The target is an Hpt domain-containing protein from Devosia.

Target sequence: MTEPVPFEITMAALREHFTTRARSEGEELKLLAGTVVVDETALKRIRRIAHSLAGAAAIFGMPAVSTEAADLEEAIVDGAPENDIASQSTLLADRLTNLGSCQPA

Starting nanobody, numbered sequentially along the chain: QVQLQESGGGLVQAGGSLRLSCKASGITSRDLIMTWYRQAPGKERELVALITYGGFTDTVDSVKGRFTISRDNVQNTVYLEMNNLKPEDTAVYYCNAASPKKPAEYWGQGTQVTVSS

Backbone model:
Amino acid sequence: MTEPVPFEITMAALREHFTTRARSEGEELKLLAGTVVVDETALKRIRRIAHSLAGAAAIFGMPAVSTEAADLEEAIVDGAPENDIASQSTLLADRLTNLGSCQPA
Amino acid sequence: QVQLQESGGGLVQAGGSLRLSCKASGITSRDLIMTWYRQAPGKERELVALITYGGFTDTVDSVKGRFTISRDNVQNTVYLEMNNLKPEDTAVYYCNAASPKKPAEYWGQGTQVTVSS
């Protein structure tokens, strides 16, 4: 009686950890998007969040997050207007905070 | 073929520190997730920390702030820095490499960490 349960449980646990972290970063990103016009520190933190998600989200089965995060990081690197960065940050934050939202706990 | 070798375990007093290493060979994919697990006697193996090739990291709440996962891409080594160790951290610590794209999962032999009061 051989179960593939150890590998599938491993991957499910890793995805859950990523999702929990990503939702938390989405909440942070909502706040940062509101201050990016007046706070250069917010811009740096937004870039760090975007970079991290761009490199990881597709691995965890969330390629839309990875694409949106990469676009946001590129916009910041390319010096896009801060209002565009705030808008993209808000859209990404909304996607992040809705990850895994199927059912109440 | 990925092969994982853990080292750095041992006996340490509570409040002490250890750094575990997991040297990986045969890595051919950037989609591998490197993970530390631990298993205390009579308990189920539990996740401790993970790191991706691109540098995304996370740790479980029970060790957050005390344990840090990192990697050295030149030496293909993943580290777990464990600070402020407690007797409940006593376990065999296992390094794992897994890919979500197919059932490619690799385990090390484990390294014992014993924290005495």
């Amino acid at each position: 009686m051989t179960e593939p349960v150890p590998f599938e449980i491993t991957m499910a646990a890793l995805r859950e950890h990523f999702t929990t972290r990503a939702r938390s970063e989405g909440e942070e990103l909502k706040l940062l998007a509101g201050t990016v016009v007046v706070d250069e520190t917010a811009l740096k933190r937004i870039r760090r969040i975007a970079h991290s998600l761009a490199g990881a989200a597709a691995i965890f089965g969330m390629p839309a997050v990875s694409t949106e995060a990469a676009d946001l990081e590129e916009a910041i690197v390319d010096g896009a207007p801060e209002n565009d960065i705030a808008s993209q940050s808000t859209l990404l934050a909304d996607r992040l905070t809705n990850l895994g939202s199927c059912q109440p706990a | 073929q990925v092969q994982l070798q853990e080292s750095g375990g041992g006996l340490v007093q509570a409040g002490g520190s250890l750094r575990l290493s997991c040297k990986a060979s045969g890595i051919t994919s950037r989609d591998l997730i490197m993970t530390w697990y631990r298993q205390a006697p009579g308990k189920e193996r539990e996740l401790v920390a993970l790191i991706t090739y691109g540098g995304f990291t996370d740790t479980v709440d029970s060790v957050k702030g005390r344990f840090t996962i990192s990697r050295d891409n030149v030496q293909n080594t993943v580290y777990l820095e464990m600070n402020n160790l407690k007797p409940e951290d006593t376990a065999v610590y296992y390094c794992n490499a897994a890919s979500p794209k197919k059932p490619a999962e690799y385990w090390g032999q484990g390294t014992q960490v014993t924290v005495s009061s």

All structures and binding effects described here are computed, not measured.

## Round 1: T35I, T59H and E105Y

The nanobody receives T35I, T59H and E105Y together, and predicted affinity decreases. In the starting design, E105 in CDR3 lies against target F7 and hydrogen-bonds to target T10, while T35 only grazes target L14 and T59 has no steady partner. The variant cannot be placed reliably on the target. Disturbing the E105 contacts is one possible cause, but no mutation is tested alone. The starting sequence remains the working design.

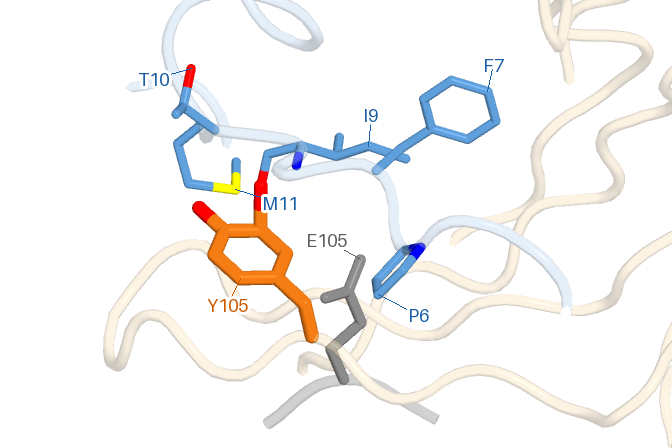
E105Y near target F7 and T10, with the old side chain gray, the new one orange and target residues blue. Here and below, any dashes link polar atoms that lie close in one sampled model; a bond that most other predictions lack is treated as absent in the text.

## Round 2: R30W, D58F and T59K

With R30W, D58F and T59K, the nanobody is predicted to bind worse, and the set is dropped. Of the replaced residues, D58 in CDR2 is the most engaged, with a hydrogen bond to target H17 and a salt bridge to target R21. Phenylalanine can supply neither, but the variant has no dependable modelled position, so the cause stays open.

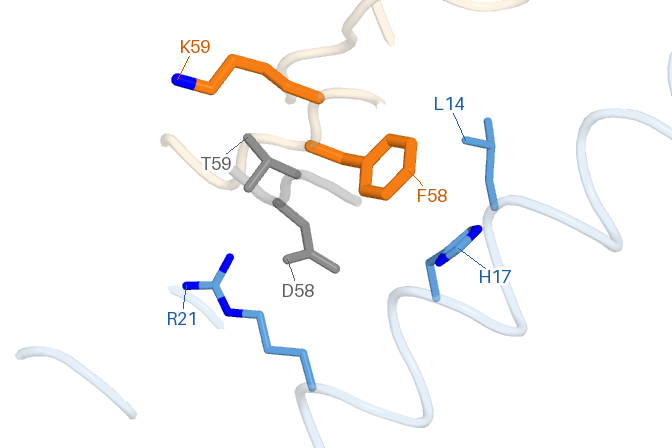
D58F and T59K with target L14, H17 and R21.

## Round 3: K102Y

K102Y leaves predicted binding essentially unchanged and is not kept. The CDR3 lysine has no steady target contact and the tyrosine only brushes target F7, suggesting a position at the margin of the interface.

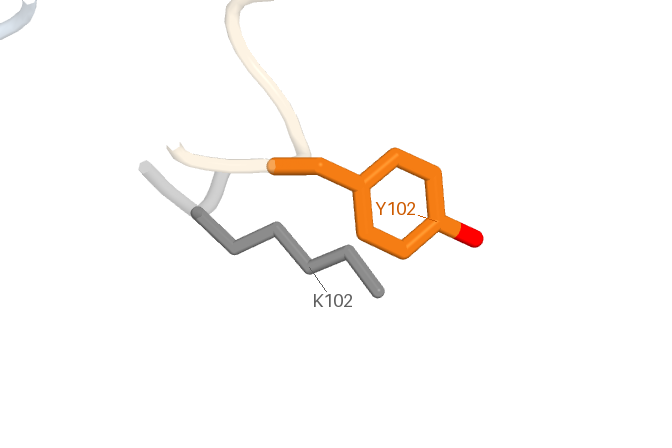
K102Y, with no target residue close enough to be drawn.

## Round 4: P103K

After P103K in CDR3, predicted affinity is much higher. Both side chains rest against target F7. Elsewhere, binder L50 loses its contact with target L14, and binder D58 its salt bridge to target R21, so the contacts do not explain the gain. Proline restricts the backbone, and removing it may let the loop settle more favorably. P103K enters the working design.

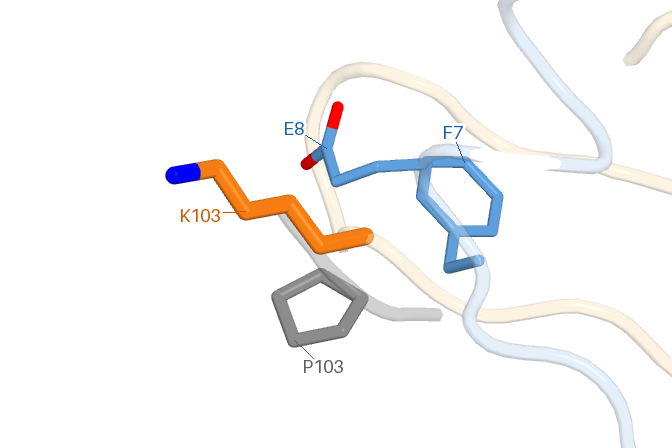
P103K beside target F7 and E8.

## Round 5: F56M, A98M and K103W

Combining F56M, A98M and K103W sharply reduces predicted binding. Binder F56 in CDR2 sits against target F18, R21 and A56, a patch that may suit a flat ring better than flexible methionine. However, the variant yields no reliable complex, and the two CDR3 mutations near target F7 could also be responsible. None is retained.

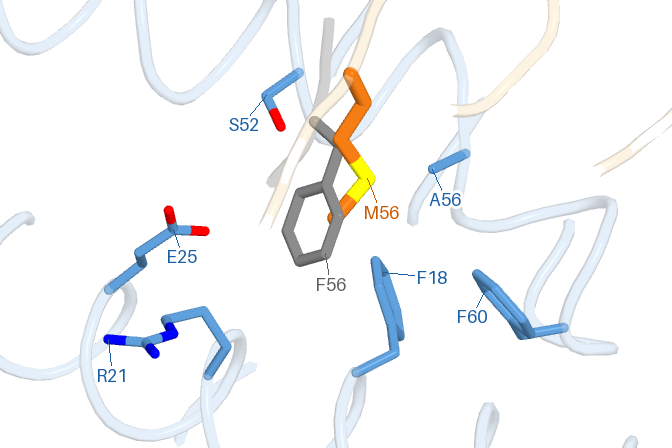
F56M among target F18, R21, A56 and F60.

## Round 6: I33W, L50H and D58S

The variant carrying I33W, L50H and D58S is predicted to bind far worse and is discarded. In the working design, I33 in CDR1 nestles among target M11, L14, I59 and F60, while L50 touches target H17 and D58 hydrogen-bonds to it. Tryptophan may crowd the hydrophobic cluster, and serine may fall short of the histidine. The variant's placement is uncertain, and these effects cannot be separated.

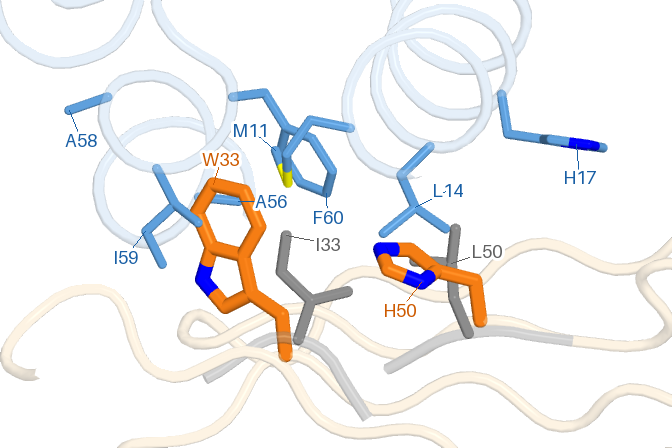
I33W and L50H laid onto the earlier design's pose, with target M11, L14, H17, I59 and F60.

## Round 7: K103I

With K103I, predicted affinity stays about the same. Isoleucine meets target F7 as lysine does, which suggests that the positive charge is not the source of the gain in round 4. The working design keeps K103.

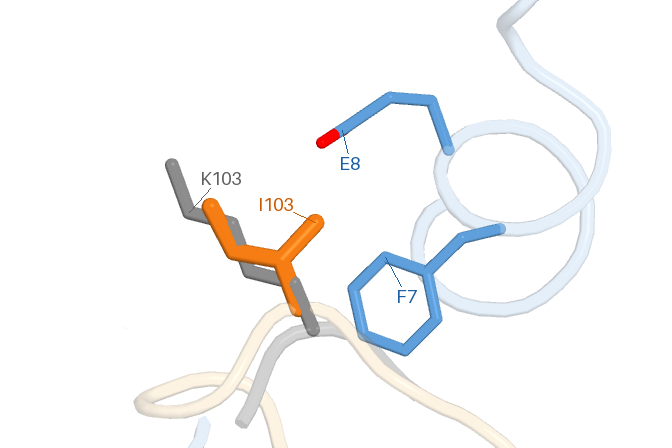
K103I beside target F7 and E8.

## Round 8: F56W

Predicted affinity increases with F56W. Tryptophan preserves the contacts with target F18, R21 and A56 and extends to target S52 and F60, although binder P100 loses touch with target I59. The larger ring probably covers this partly aromatic surface more fully. W56 is carried forward.

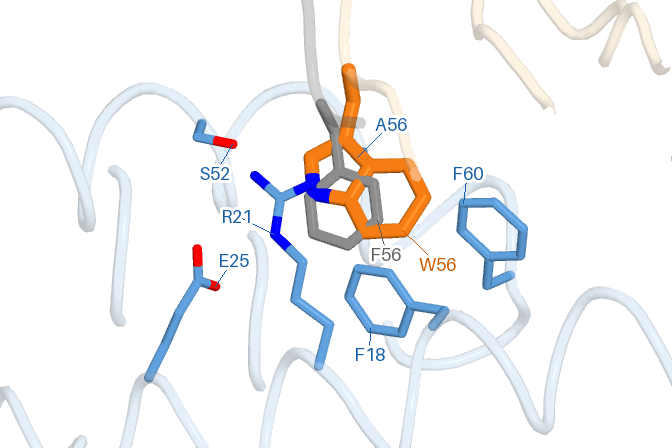
F56W among target F18, R21, S52, A56 and F60.

## Round 9: T57S, A98Y and E105A

T57S, A98Y and E105A together lower predicted affinity. Serine preserves the backbone hydrogen bond to target R21, and tyrosine settles against target F7, T10 and L14. Binder T35, L47 and L50 also gain contact with target L14. Alanine at 105, however, gives up glutamate's packing against target F7 and its hydrogen bonds to the F7 backbone and T10. That loss may outweigh the added packing, though the mutations are not separated. The set is dropped.

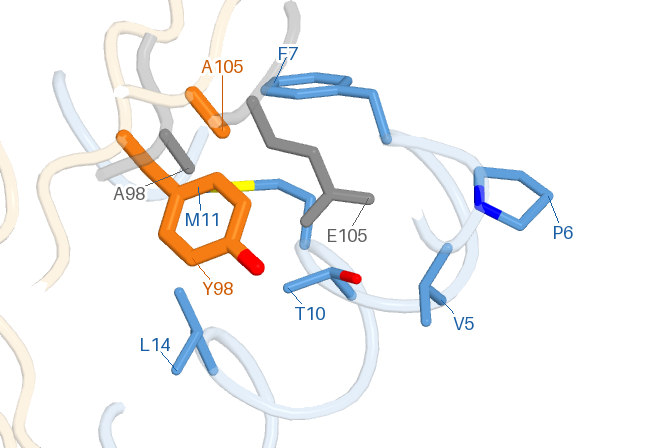
A98Y and E105A with target F7, T10, M11 and L14.

## Round 10: K103R

K103R makes no appreciable difference to predicted binding. Arginine stays against target F7 and adds a salt bridge to target E8. Such a pair may barely repay the cost of taking both charges away from water. Lysine remains.

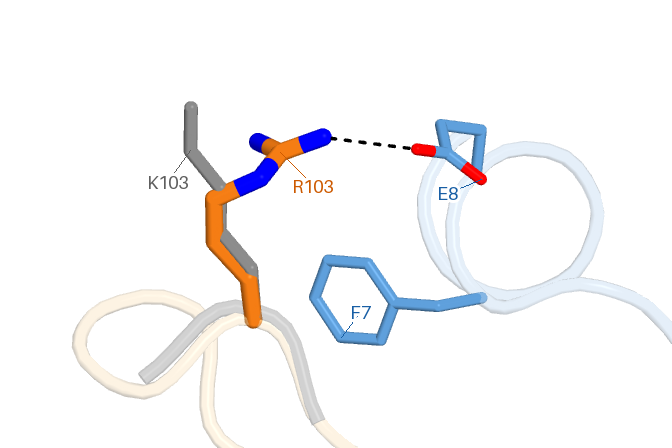
K103R beside target F7 and E8.

## Round 11: E105Q

Predicted affinity holds about level with E105Q. Glutamine keeps the contact with target F7 and the hydrogen bond to target T10, which it now also rests against. Its bond to the target backbone shifts from F7 to V5. Hydrogen bonding thus appears to matter more here than charge. The working design retains E105.

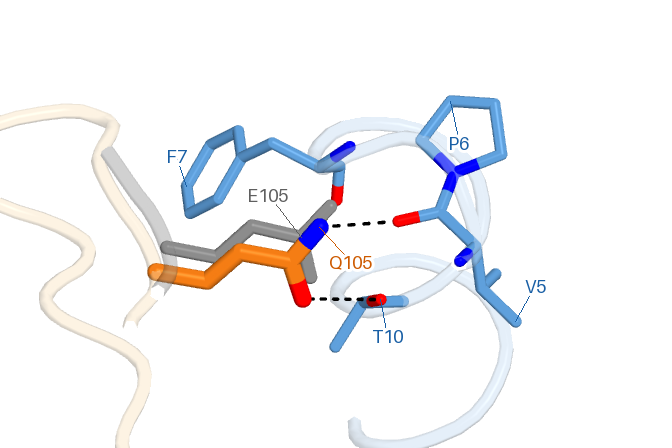
E105Q with target V5, P6, F7 and T10.

## Round 12: K103P

When K103P restores the original proline, predicted affinity decreases. Contact with target F7 persists, and binder P100 even regains target I59, so contacts again fail to explain the result. Because lysine, isoleucine and arginine perform alike, proline's backbone constraint is the likelier cause. K103 stays.

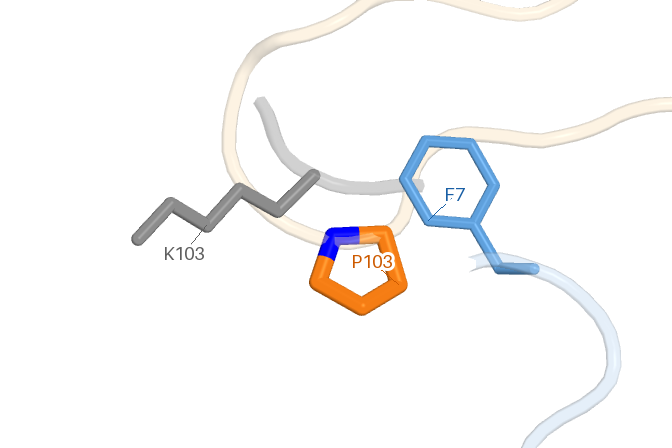
K103P beside target F7.

## Round 13: P100F, A104V and E105Q

With P100F, A104V and E105Q in CDR3, predicted binding is improved. Whereas P100 meets only target M11, phenylalanine also reaches target L14, R15, F60 and G61. Q105 hydrogen-bonds to target E3, T10 and the V5 backbone, while V104, like alanine, merely grazes target F7.

Elsewhere, framework residues R45 and W107 gain contact with target P4, and binder L50 with target F60. Binder I33 parts from target M11, and W56 from target S52. Since E105Q alone is neutral, the broader packing of F100 is a plausible main contributor, though it is not isolated here. All three mutations join the working design.

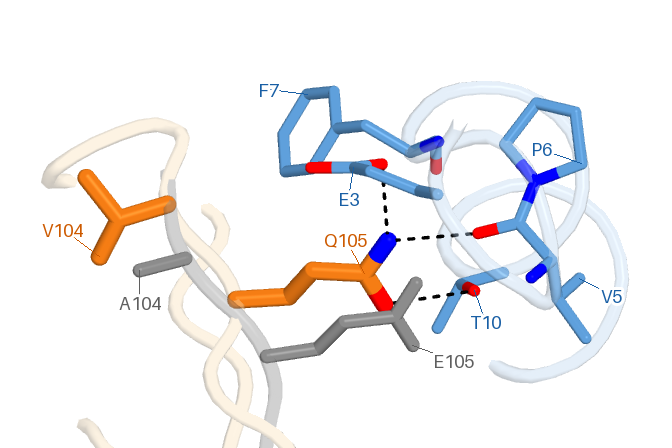
E105Q and A104V with target E3, V5, F7 and T10.

## Round 14: V104A

The reversal V104A leaves predicted affinity about where it is. Either side chain only skims target F7, so valine appears to contribute little to the preceding gain. The working design keeps V104.

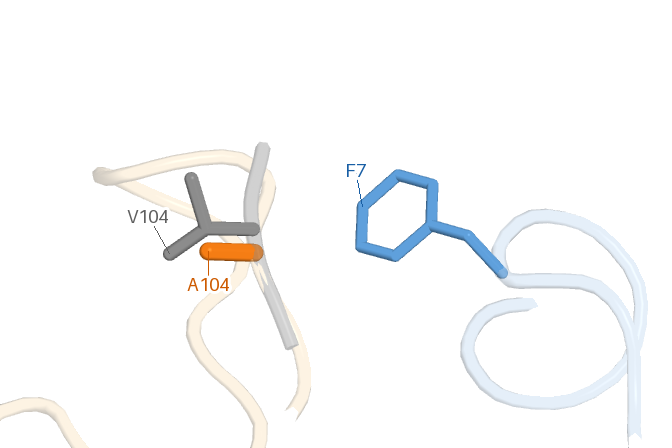
V104A near target F7.

## Round 15: I33P

I33P makes predicted affinity much lower and is rejected. Isoleucine contacts target L14, I59 and F60, whereas proline retains only I59, and binder F100 also loses target G61. Lost hydrophobic packing, an altered backbone or both could account for this.

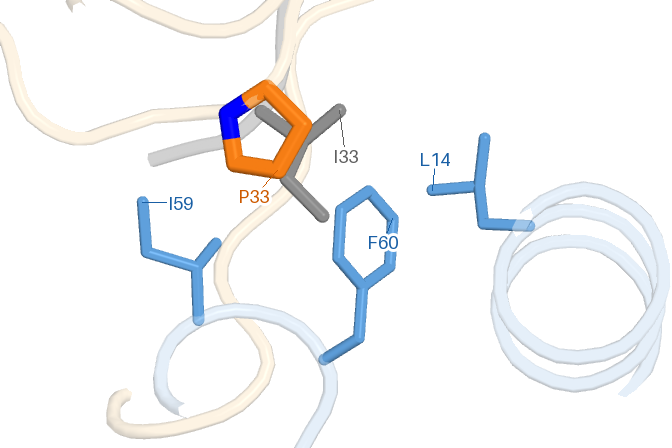
I33P with target L14, I59 and F60.

## Round 16: I33A

With I33A, predicted binding is greatly reduced. Alanine scarcely reaches target L14 and I59 and misses F60, and binder F100 again loses target G61. Alanine lacks proline's backbone constraint, so lost hydrophobic bulk is the simplest explanation for both results. I33 remains.

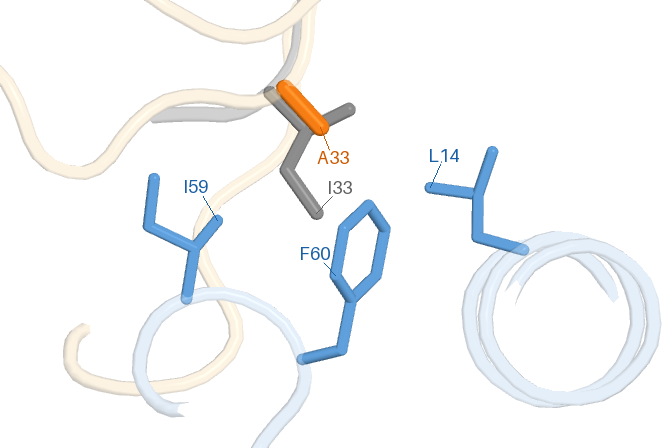
I33A with target L14, I59 and F60.

## Round 17: F100K

The F100K variant is predicted to bind worse. Lysine still lies along target M11, F60 and G61, but gives up packing with target L14 and R15 and brings its positive charge close to that arginine. Binder Q105 loses its hydrogen bond to target E3, while binder T35 and W56 gain contact with target L14 and S52, respectively. Poorer packing at 100 and charge repulsion probably outweigh those gains. F100 is kept.

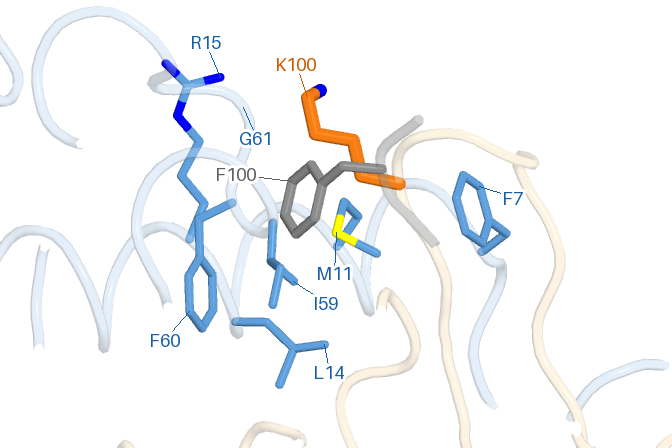
F100K among target M11, L14, R15, F60 and G61.

## The resulting design

The best design overall carries F56W, P100F, P103K, A104V and E105Q, and is predicted to bind far better than the starting nanobody, with a confidently modelled interface.

Final sequence: QVQLQESGGGLVQAGGSLRLSCKASGITSRDLIMTWYRQAPGKERELVALITYGGWTDTVDSVKGRFTISRDNVQNTVYLEMNNLKPEDTAVYYCNAASFKKKVQYWGQGTQVTVSS

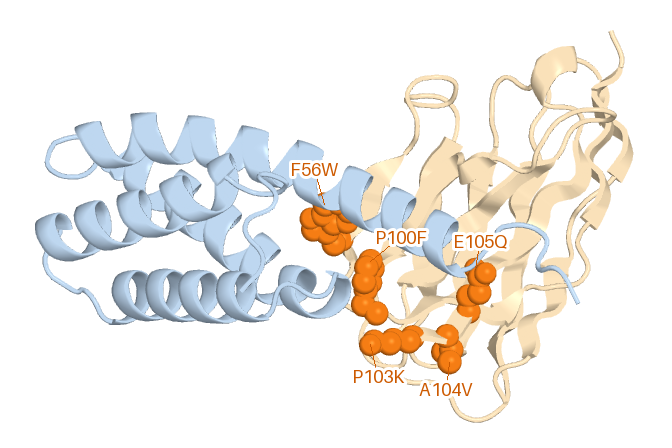
The whole final complex, with the target pale blue, the binder pale orange and side chains that differ from the start as orange spheres.

The predictions favor a binder that covers the target's hydrophobic surface around M11, L14, F18, I59 and F60. Isoleucine at binder position 33, tryptophan at 56 and phenylalanine at 100 carry much of this packing, supported by L50 and T52. Polar contacts complete the interface: binder D58 bonds to target H17, binder T57 makes a backbone hydrogen bond to target R21, and glutamine or glutamate at 105 engages target T10 and the nearby backbone. Position 103 accepts lysine, arginine or isoleucine against target F7, while the changes tried alone at 102 and 104 matter little.

The predictions disfavor proline at 103, a smaller side chain at 33, lysine at 100 beside target R15 and, less certainly, the loss of hydrogen bonding at 105.